User: What is the target, and where does the binder sit on it?

Advisor: The target is a bacterial RelE/ParE family toxin from a type II toxin-antitoxin system. The binder, a nanobody, is modelled against a patch of strands bordered by two helical segments and a tryptophan-bearing loop. All structures here, like every gain, loss or neutral effect, are computational estimates rather than measurements.

User: These are the starting sequences, numbered sequentially along each chain rather than by an antibody scheme.

Target: MFAVVFTRQAKEDLRRLDKPIAQRVLNKIRWLAENISNITPQPLTGPWQGVYKLRVGPYRVLYTLQTQEQQITILLIRHRSEVYKT

Nanobody: QVQLVESGGRLVQTGGSLRLSCAASGDIHSILSMGWFRQAPGKEREFVAAINRYSGSTYYADSVAGRFTISRDNAKNTVALQMNSLKPEDTAIYYCAAHRIDNLGGDYEYWGQGTQVTVSS

Computed backbone of the complex, before any changes:
């Protein structure tokens, strides 16, 4: 099971969510940590190489993996409309 | 705010090696990736290499793959570019650049002053 670490920005993003949405996001992140060894995450492209996304309803959780440390680092939690505007 | 300071640029002969260094200071926890760009006279600035500060993943332009190696030292907040088998076409001003975590589609936002690399034939 991978350990989960949040960046400062990800913690701020989580705090800004409504409580029920934040709990749903946290539950899905826990699922990711339990299951990451059994899935092949889809990477982002272009300047975001090395970053992956996790879908939670209309939200996206962007993260990186440190496989040797068995760690997931949560970078951002943003609405899909913010992710695709770039 | 983040400040980037490059060092190590100089004149070297074709086939030689050179190591560039970039030190970051300020709000370093806001940085996702650091990298190097270069600009030769009369040409557009081009990407050289980048490293993800969290995962350690690296990415190289085709023109430098296999010759250049980017590395990081998170304890010192530095990134280095080891340049081997240098060619005259590698002559350029090399810029350190940083990309923010929260800039979802933007270009690199922070830039150093540049350091001149000249490769003589």
């Amino acid at each position: 099971m991978f350990a989960v670490v949040f960046t400062r920005q990800a913690k701020e993003d989580l705090r800004r969510l409504d409580k029920p949405i934040a709990q749903r996001v946290l539950n899905k992140i826990r699922w990711l940590a339990e299951n990451i060894s059994n899935i092949t995450p889809q990477p982002l492209t272009g300047p975001w190489q090395g970053v992956y996304k996790l879908r939670v309803g209309p939200y996206r959780v962007l993260y990186t993996l440190q496989t040797q440390e068995q760690q997931i680092t949560i970078l951002l939690i943003r609405h899909r409309s913010e992710v695709y505007k770039t | 705010q983040v400040q980037l300071v490059e060092s190590g640029g100089r004149l070297v002969q074709t086939g030689g090696s050179l190591r560039l260094s970039c030190a970051a200071s300020g709000d370093i926890h806001s940085i996702l990736s650091m990298g190097w760009f270069r600009q030769a006279p009369g040409k557009e600035r081009e990407f050289v290499a980048a490293i993800n500060r969290y995962s350690g993943s690296t990415y190289y332009a085709d023109s430098v793959a296999g010759r250049f190696t980017i590395s990081r030292d998170n304890a010192k907040n530095t990134v280095a570019l080891q340049m081997n088998s240098l060619k005259p076409e590698d002559t350029a001003i090399y810029y350190c650049a940083a990309h923010r975590i929260d800039n979802l589609g933007g270009d690199y936002e922070y830039w150093g002053q540049g350091t001149q690399v000249t490769v003589s034939s």

How do they meet?

Advisor: In the binder's CDR1, D27 forms a salt bridge with target R8, and L32 lies against target W48 and V51. In CDR2, Y54 covers target T7, T73 and L75, while Y59 meets target Q49. In CDR3, I101 rests on target L75 and L76, D102 on target Q9, and L104 on target W48, E82 and V83. Each variant is compared with the template, the best design so far.

User: What does L104T do in CDR3?

Advisor: The predicted effect is neutral, so the template stays. Threonine gives up leucine's contact with target W48, keeps V83 and hydrogen-bonds to the E82 backbone. The new bond may offset the lost packing.

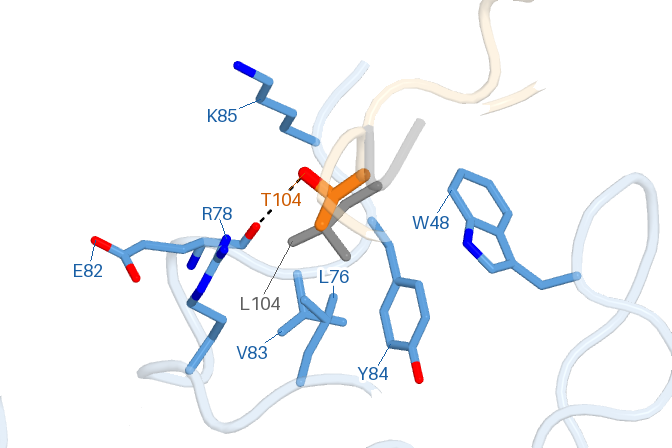
L104T near target W48, E82 and V83, with the old side chain gray, the new one orange and target residues blue. Each close-up shows one of several predicted models, with close polar atoms joined by dashes; the text counts only contacts that most of the models share.

User: And L32N in CDR1?

Advisor: It is expected to help and joins the template. Leucine touches target W48 and V51; asparagine keeps W48 and hydrogen-bonds to the P47 backbone. A small amide plausibly suits this loop's exposed backbone. Binder H99 also gains contact with target W48, and binder I101 with target T7 and Q9.

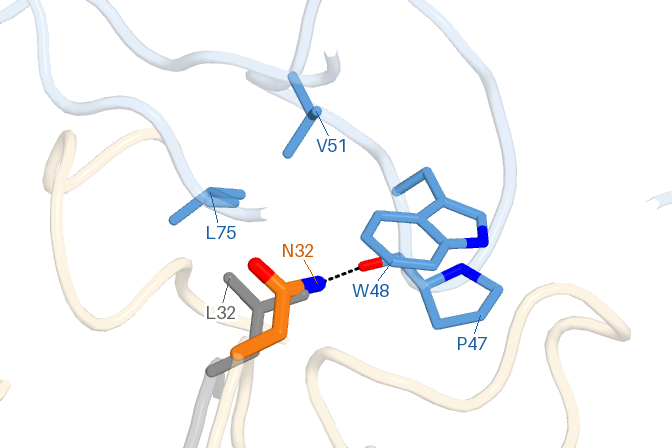
L32N beside target P47, W48 and V51.

User: How about I101L in CDR3?

Advisor: The calculation favors it, and it is carried forward. Both isomers cover target L75 and L76, but leucine trades target T7 and Q9 for W48, while binder Y54 loses target T64. Branching farther from the backbone may fit this hydrophobic strand surface better.

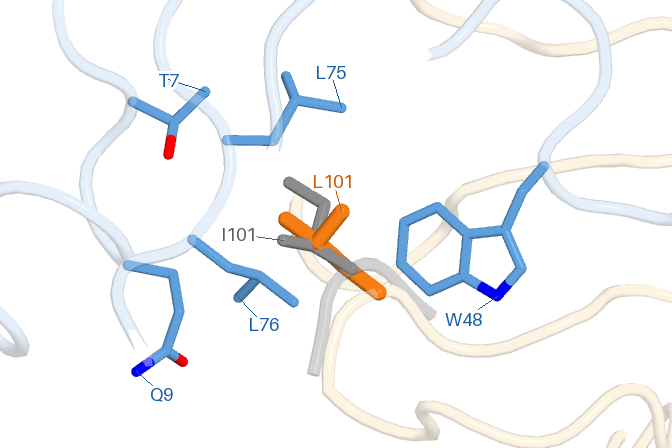
I101L among target T7, Q9, W48, L75 and L76.

User: What happens with N52V in CDR2?

Advisor: It is predicted to destabilize the complex greatly, so N52 stays. Asparagine hydrogen-bonds to the target P47 backbone, which valine's side chain cannot do. That loss is a likely cause, though the variant cannot be placed reliably on the target.

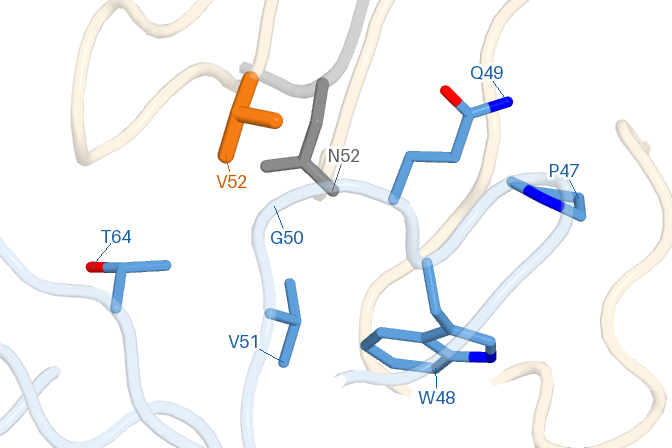
N52V near target P47, W48 and Q49.

User: And S57D, in the same loop?

Advisor: This is strongly disfavored and is dropped. Serine sits against target Q49, whereas aspartate only grazes G50. Binder Y59 gains a bond to the target G50 backbone, but binder N52 and S55 lose theirs to target P47 and Q49, and binder S33 loses its packing against P47. The added charge may unsettle that whole network.

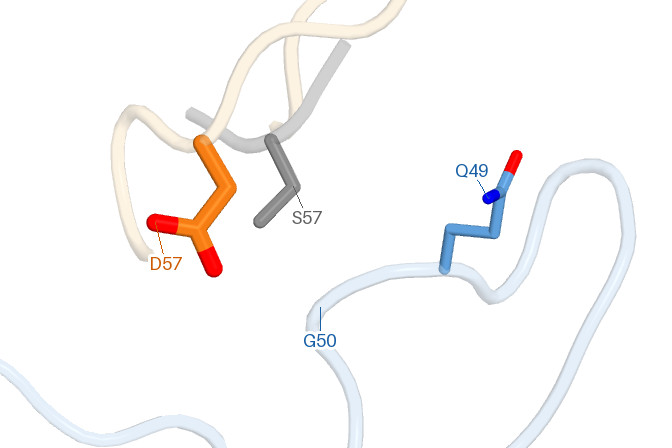
S57D beside target Q49 and G50.

User: How does L104T fare on the present template?

Advisor: No appreciable change is predicted, and leucine remains. Threonine keeps target E82 and V83 and bonds to the E82 backbone, but gives up W48 and R78, while binder S55 loses target T64. The trade again appears even.

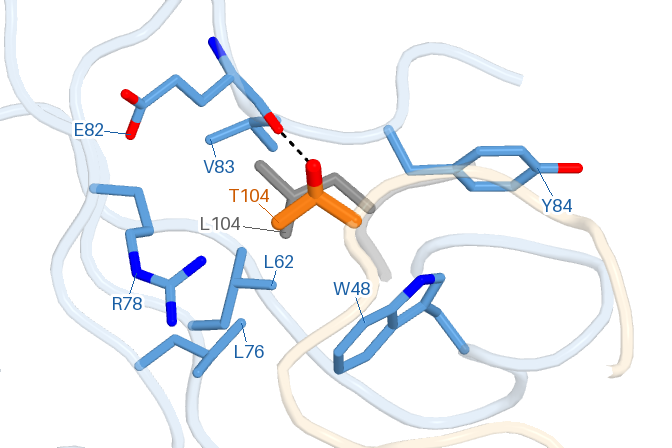
L104T among target W48, R78, E82 and V83.

User: What about N32F in CDR1?

Advisor: It is expected to hurt badly, so asparagine is retained. Phenylalanine cannot supply the hydrogen bond to target P47, and its ring may be too bulky beside target W48. No dependable model of the complex emerges to confirm this.

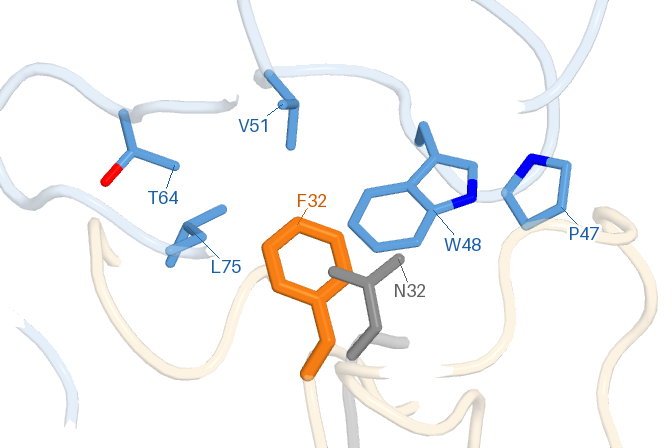
N32F near target P47, W48 and V51.

User: And D102G in CDR3?

Advisor: The predicted effect is strongly negative, and D102 stays. The variant has no trustworthy bound arrangement, yet aspartate only brushes target R78, so contacts explain little. Glycine might make CDR3 too flexible.

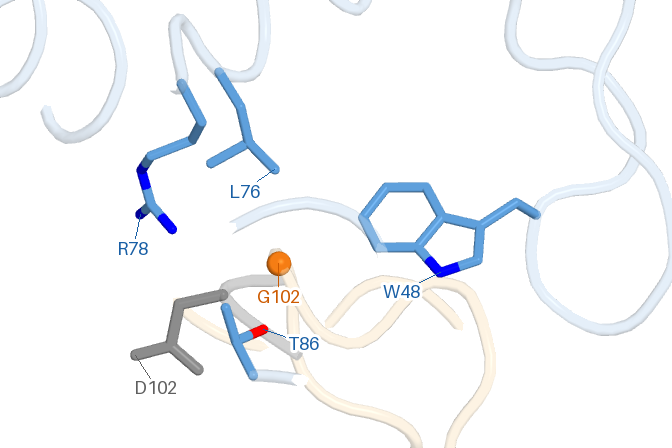
D102G near target W48, L76 and R78.

User: What does Y54I do in CDR2?

Advisor: The calculation disfavors it heavily, leaving the template as is. Tyrosine spans target T7 and L75, and its backbone hydrogen-bonds to target Q66. The variant's placement is uncertain, but a shorter, branched side chain probably cannot replace the ring's broad surface.

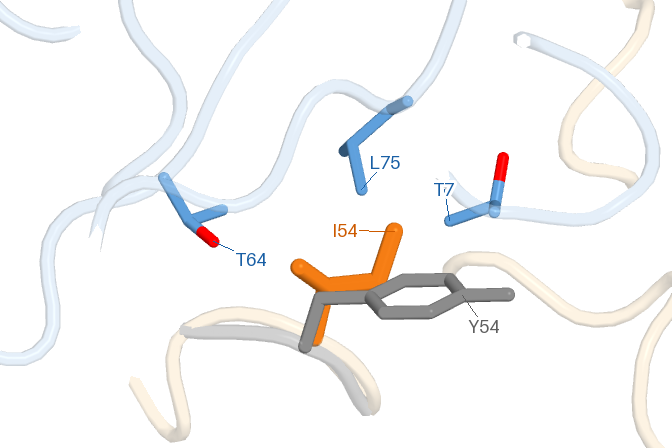
Y54I laid onto the earlier design's pose, near target T7, T64 and L75.

User: How about L104I in CDR3?

Advisor: It comes out about level in the calculation and is not adopted. Isoleucine keeps leucine's partners, adds target L76 and bonds through its backbone to target W48. Binder D102 also gains a salt bridge with target R78. Losses may cancel these gains: binder Y54 no longer bonds to target Q66, and binder L101 leaves target L75.

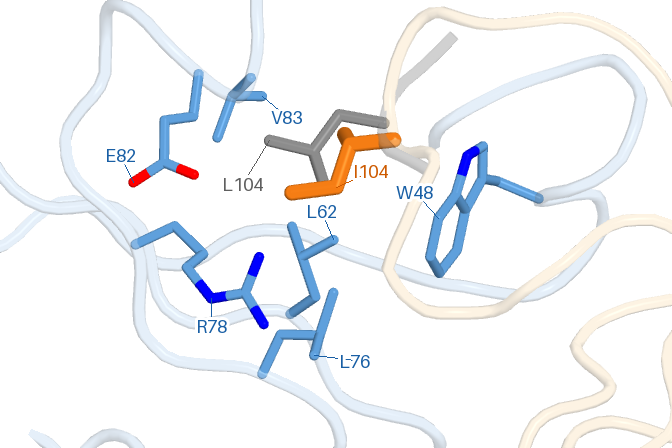
L104I among target W48, L76, R78, E82 and V83.

User: And Y59S in CDR2?

Advisor: It is expected neither to help nor to hurt, so Y59 remains. Tyrosine lies along target G46, P47 and Q49 and bonds to the G46 backbone; serine hardly reaches Q49. Those contacts look extensive but seem dispensable.

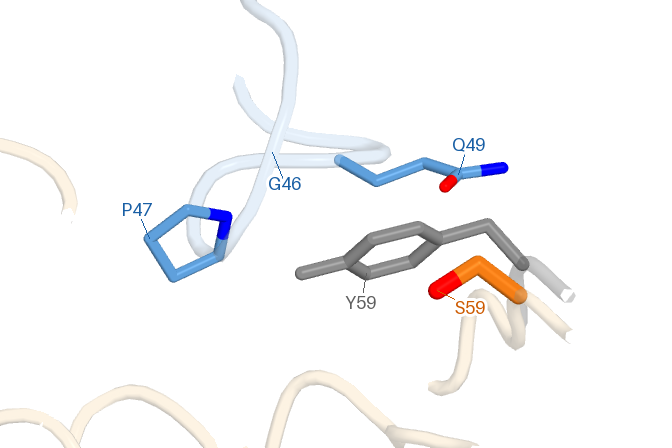
Y59S beside target G46, P47 and Q49.

User: What about S33A in CDR1?

Advisor: The prediction is essentially unchanged, and serine stays. Alanine still rests on target P47 but cannot bond to its backbone, suggesting that serine's bond adds little. Binder Y54 also loses its bond to target Q66, and binder S55 its contact with target T64.

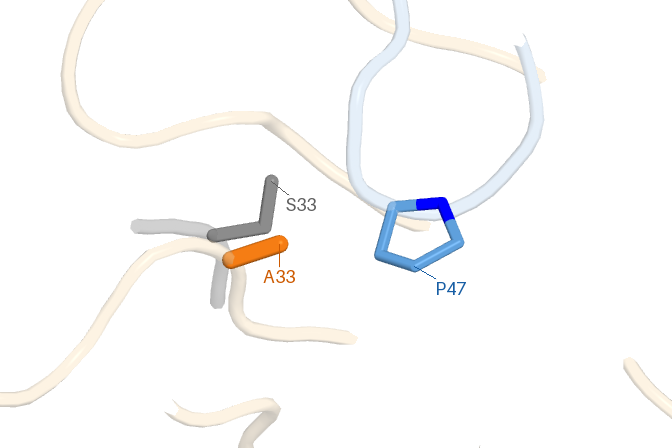
S33A beside target P47.

User: And H29E, also in CDR1?

Advisor: This change is predicted to stabilize the complex and enters the template. Histidine scarcely meets target R8, whereas glutamate settles against it. A negative charge plausibly suits this helix arginine, although no new salt bridge is modelled.

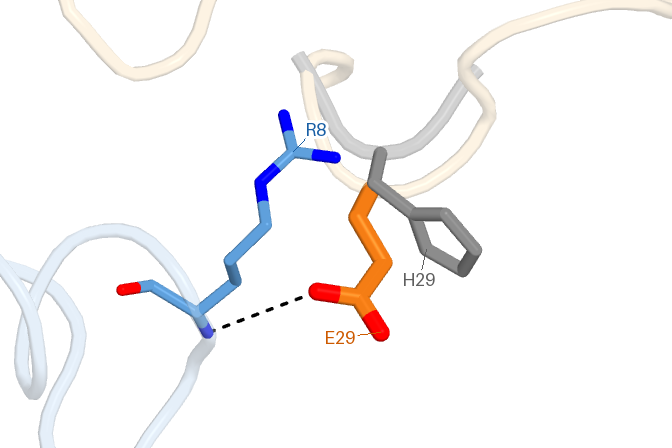
H29E beside target R8.

User: What does N52W do in CDR2?

Advisor: Its predicted effect is large and negative, so it is discarded. Asparagine's bond to the target P47 backbone is removed, and no convincing complex results. Since valine fares similarly, losing the small polar group probably matters beyond any crowding by tryptophan.

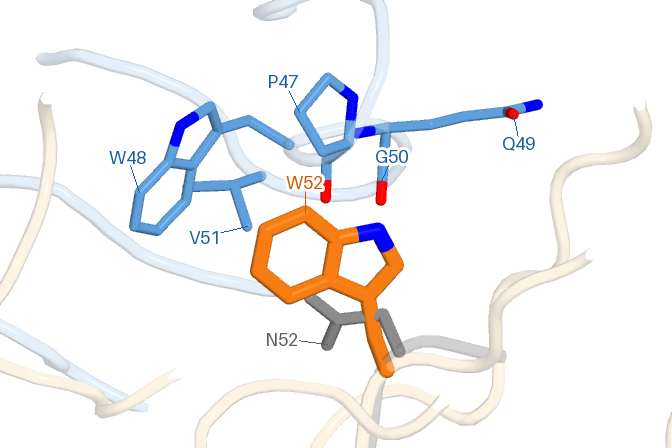
N52W near target P47, W48, Q49 and G50.

User: How does S33A fare with E29 in the binder?

Advisor: The calculation is again indifferent, and the template stands. Alanine preserves the packing against target P47 and sheds the hydrogen bond, so the hydroxyl appears optional.

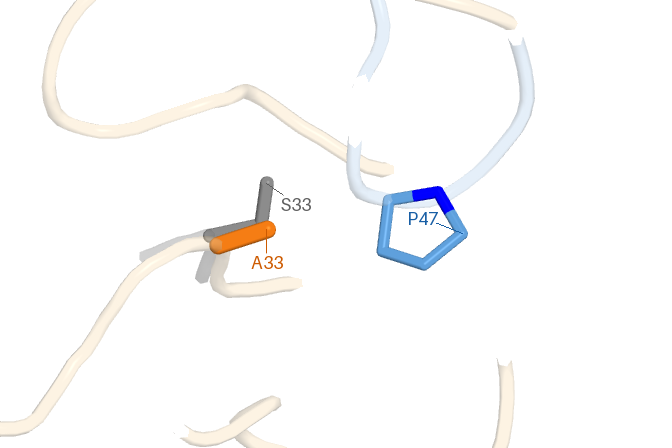
S33A next to target P47.

User: And T58A in CDR2?

Advisor: The predicted effect is positive, making this the new template. Either residue only skims target Q49, and binder Y59 loses its bond to the target G46 backbone. The contacts do not explain the gain.

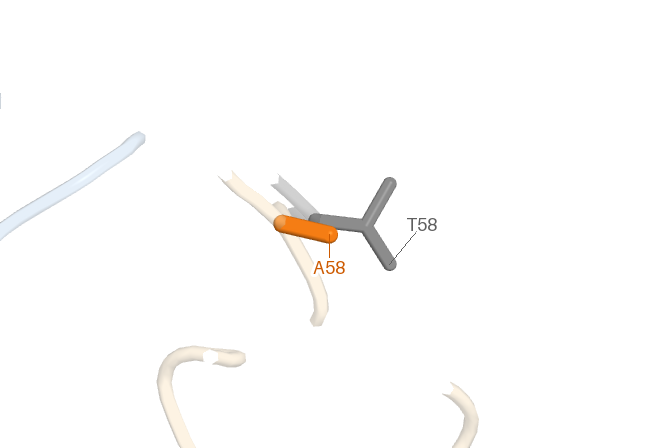
T58A, with no target residue close enough to be drawn.

User: What about S55Q in that loop?

Advisor: It is expected to hurt severely, so S55 is kept. Serine bonds to the target Q49 backbone and nestles against G50; glutamine reaches target T64 instead. Binder N52 loses its bond to target P47, and binder S33 its packing there. The longer side chain may prevent a close approach to the loop.

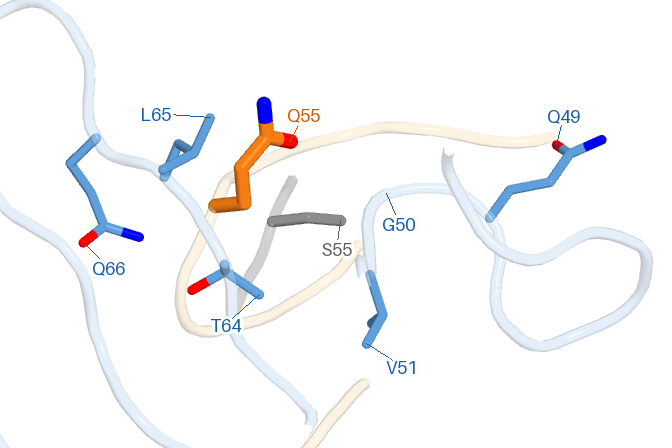
S55Q among target Q49, G50 and T64.

User: What does D102G do on this template?

Advisor: It is disfavored, though less sharply than before, and aspartate stays. Aspartate lightly touches target Q9 and R8's counterpart across the site, R78, while glycine retains only a marginal contact with R78. Loop shape or longer-range attraction to that arginine may matter more than direct contact.

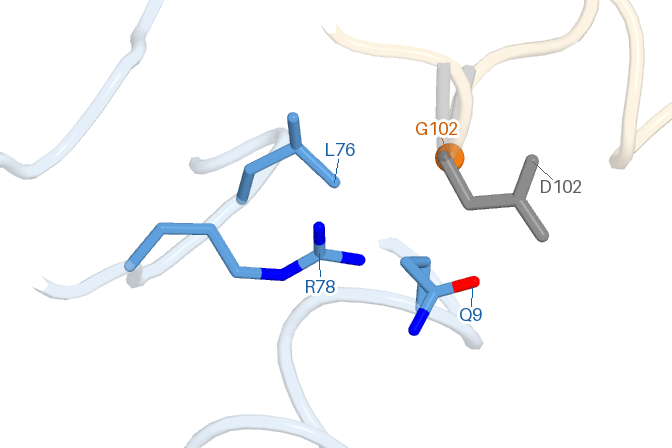
D102G near target Q9, L76 and R78.

User: And L101I in CDR3?

Advisor: This reversal is predicted to destabilize the complex markedly, so leucine remains. Leucine now touches target Q9, L75 and L76; isoleucine keeps these and adds T7, while binder Y54 gains target T64 and T73. However, binder N52 and S55 lose their bonds to the target loop, and binder S33 its packing against target P47. Isoleucine may shift the binder toward the strands at the loop's expense.

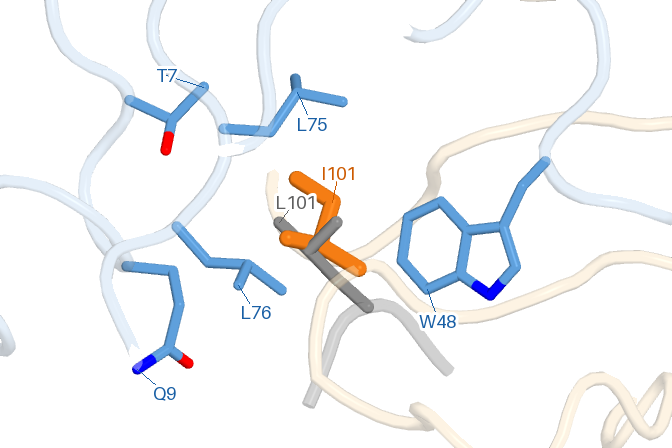
L101I among target T7, Q9, L75 and L76.

User: Which design is best overall?

Advisor: The template carrying H29E+L32N+T58A+I101L. The calculation strongly favors it over the start, and its interface is predicted with confidence.

Final nanobody: QVQLVESGGRLVQTGGSLRLSCAASGDIESINSMGWFRQAPGKEREFVAAINRYSGSAYYADSVAGRFTISRDNAKNTVALQMNSLKPEDTAIYYCAAHRLDNLGGDYEYWGQGTQVTVSS

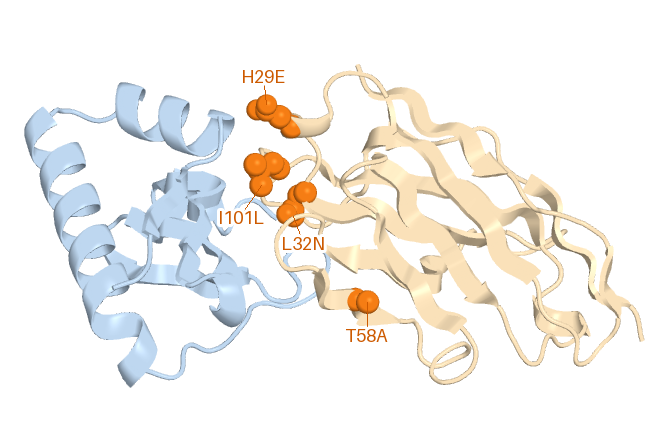
The whole final complex, with the target pale blue, the binder pale orange and side chains that differ from the start as orange spheres.

User: What does this target want from a binder?

Advisor: The predictions favor small polar side chains that hydrogen-bond to the backbone of the target's loop: binder N32 and N52 to target P47, and binder S55 to target Q49. On the neighboring strands they favor hydrophobic cover of a particular shape, with binder Y54's ring over target L75 and T7, and leucine at binder 101 over target L75 and L76. Beside target R8, they favor an acidic residue at binder 29, accompanying the D27 salt bridge.

In the binder, aspartate is also preferred to glycine at 102, and alanine to threonine at 58, despite little direct contact. There is predicted latitude at 104 for leucine, isoleucine or threonine, at 33 for serine or alanine, and at 59 for tyrosine or serine.

The predictions argue against hydrophobic or bulky residues at binder 32 and 52, glutamine at 55, aspartate at 57 and isoleucine at 54 or 101. Extra contacts elsewhere are not expected to make up for loosening the hold on the target's loop from P47 to Q49.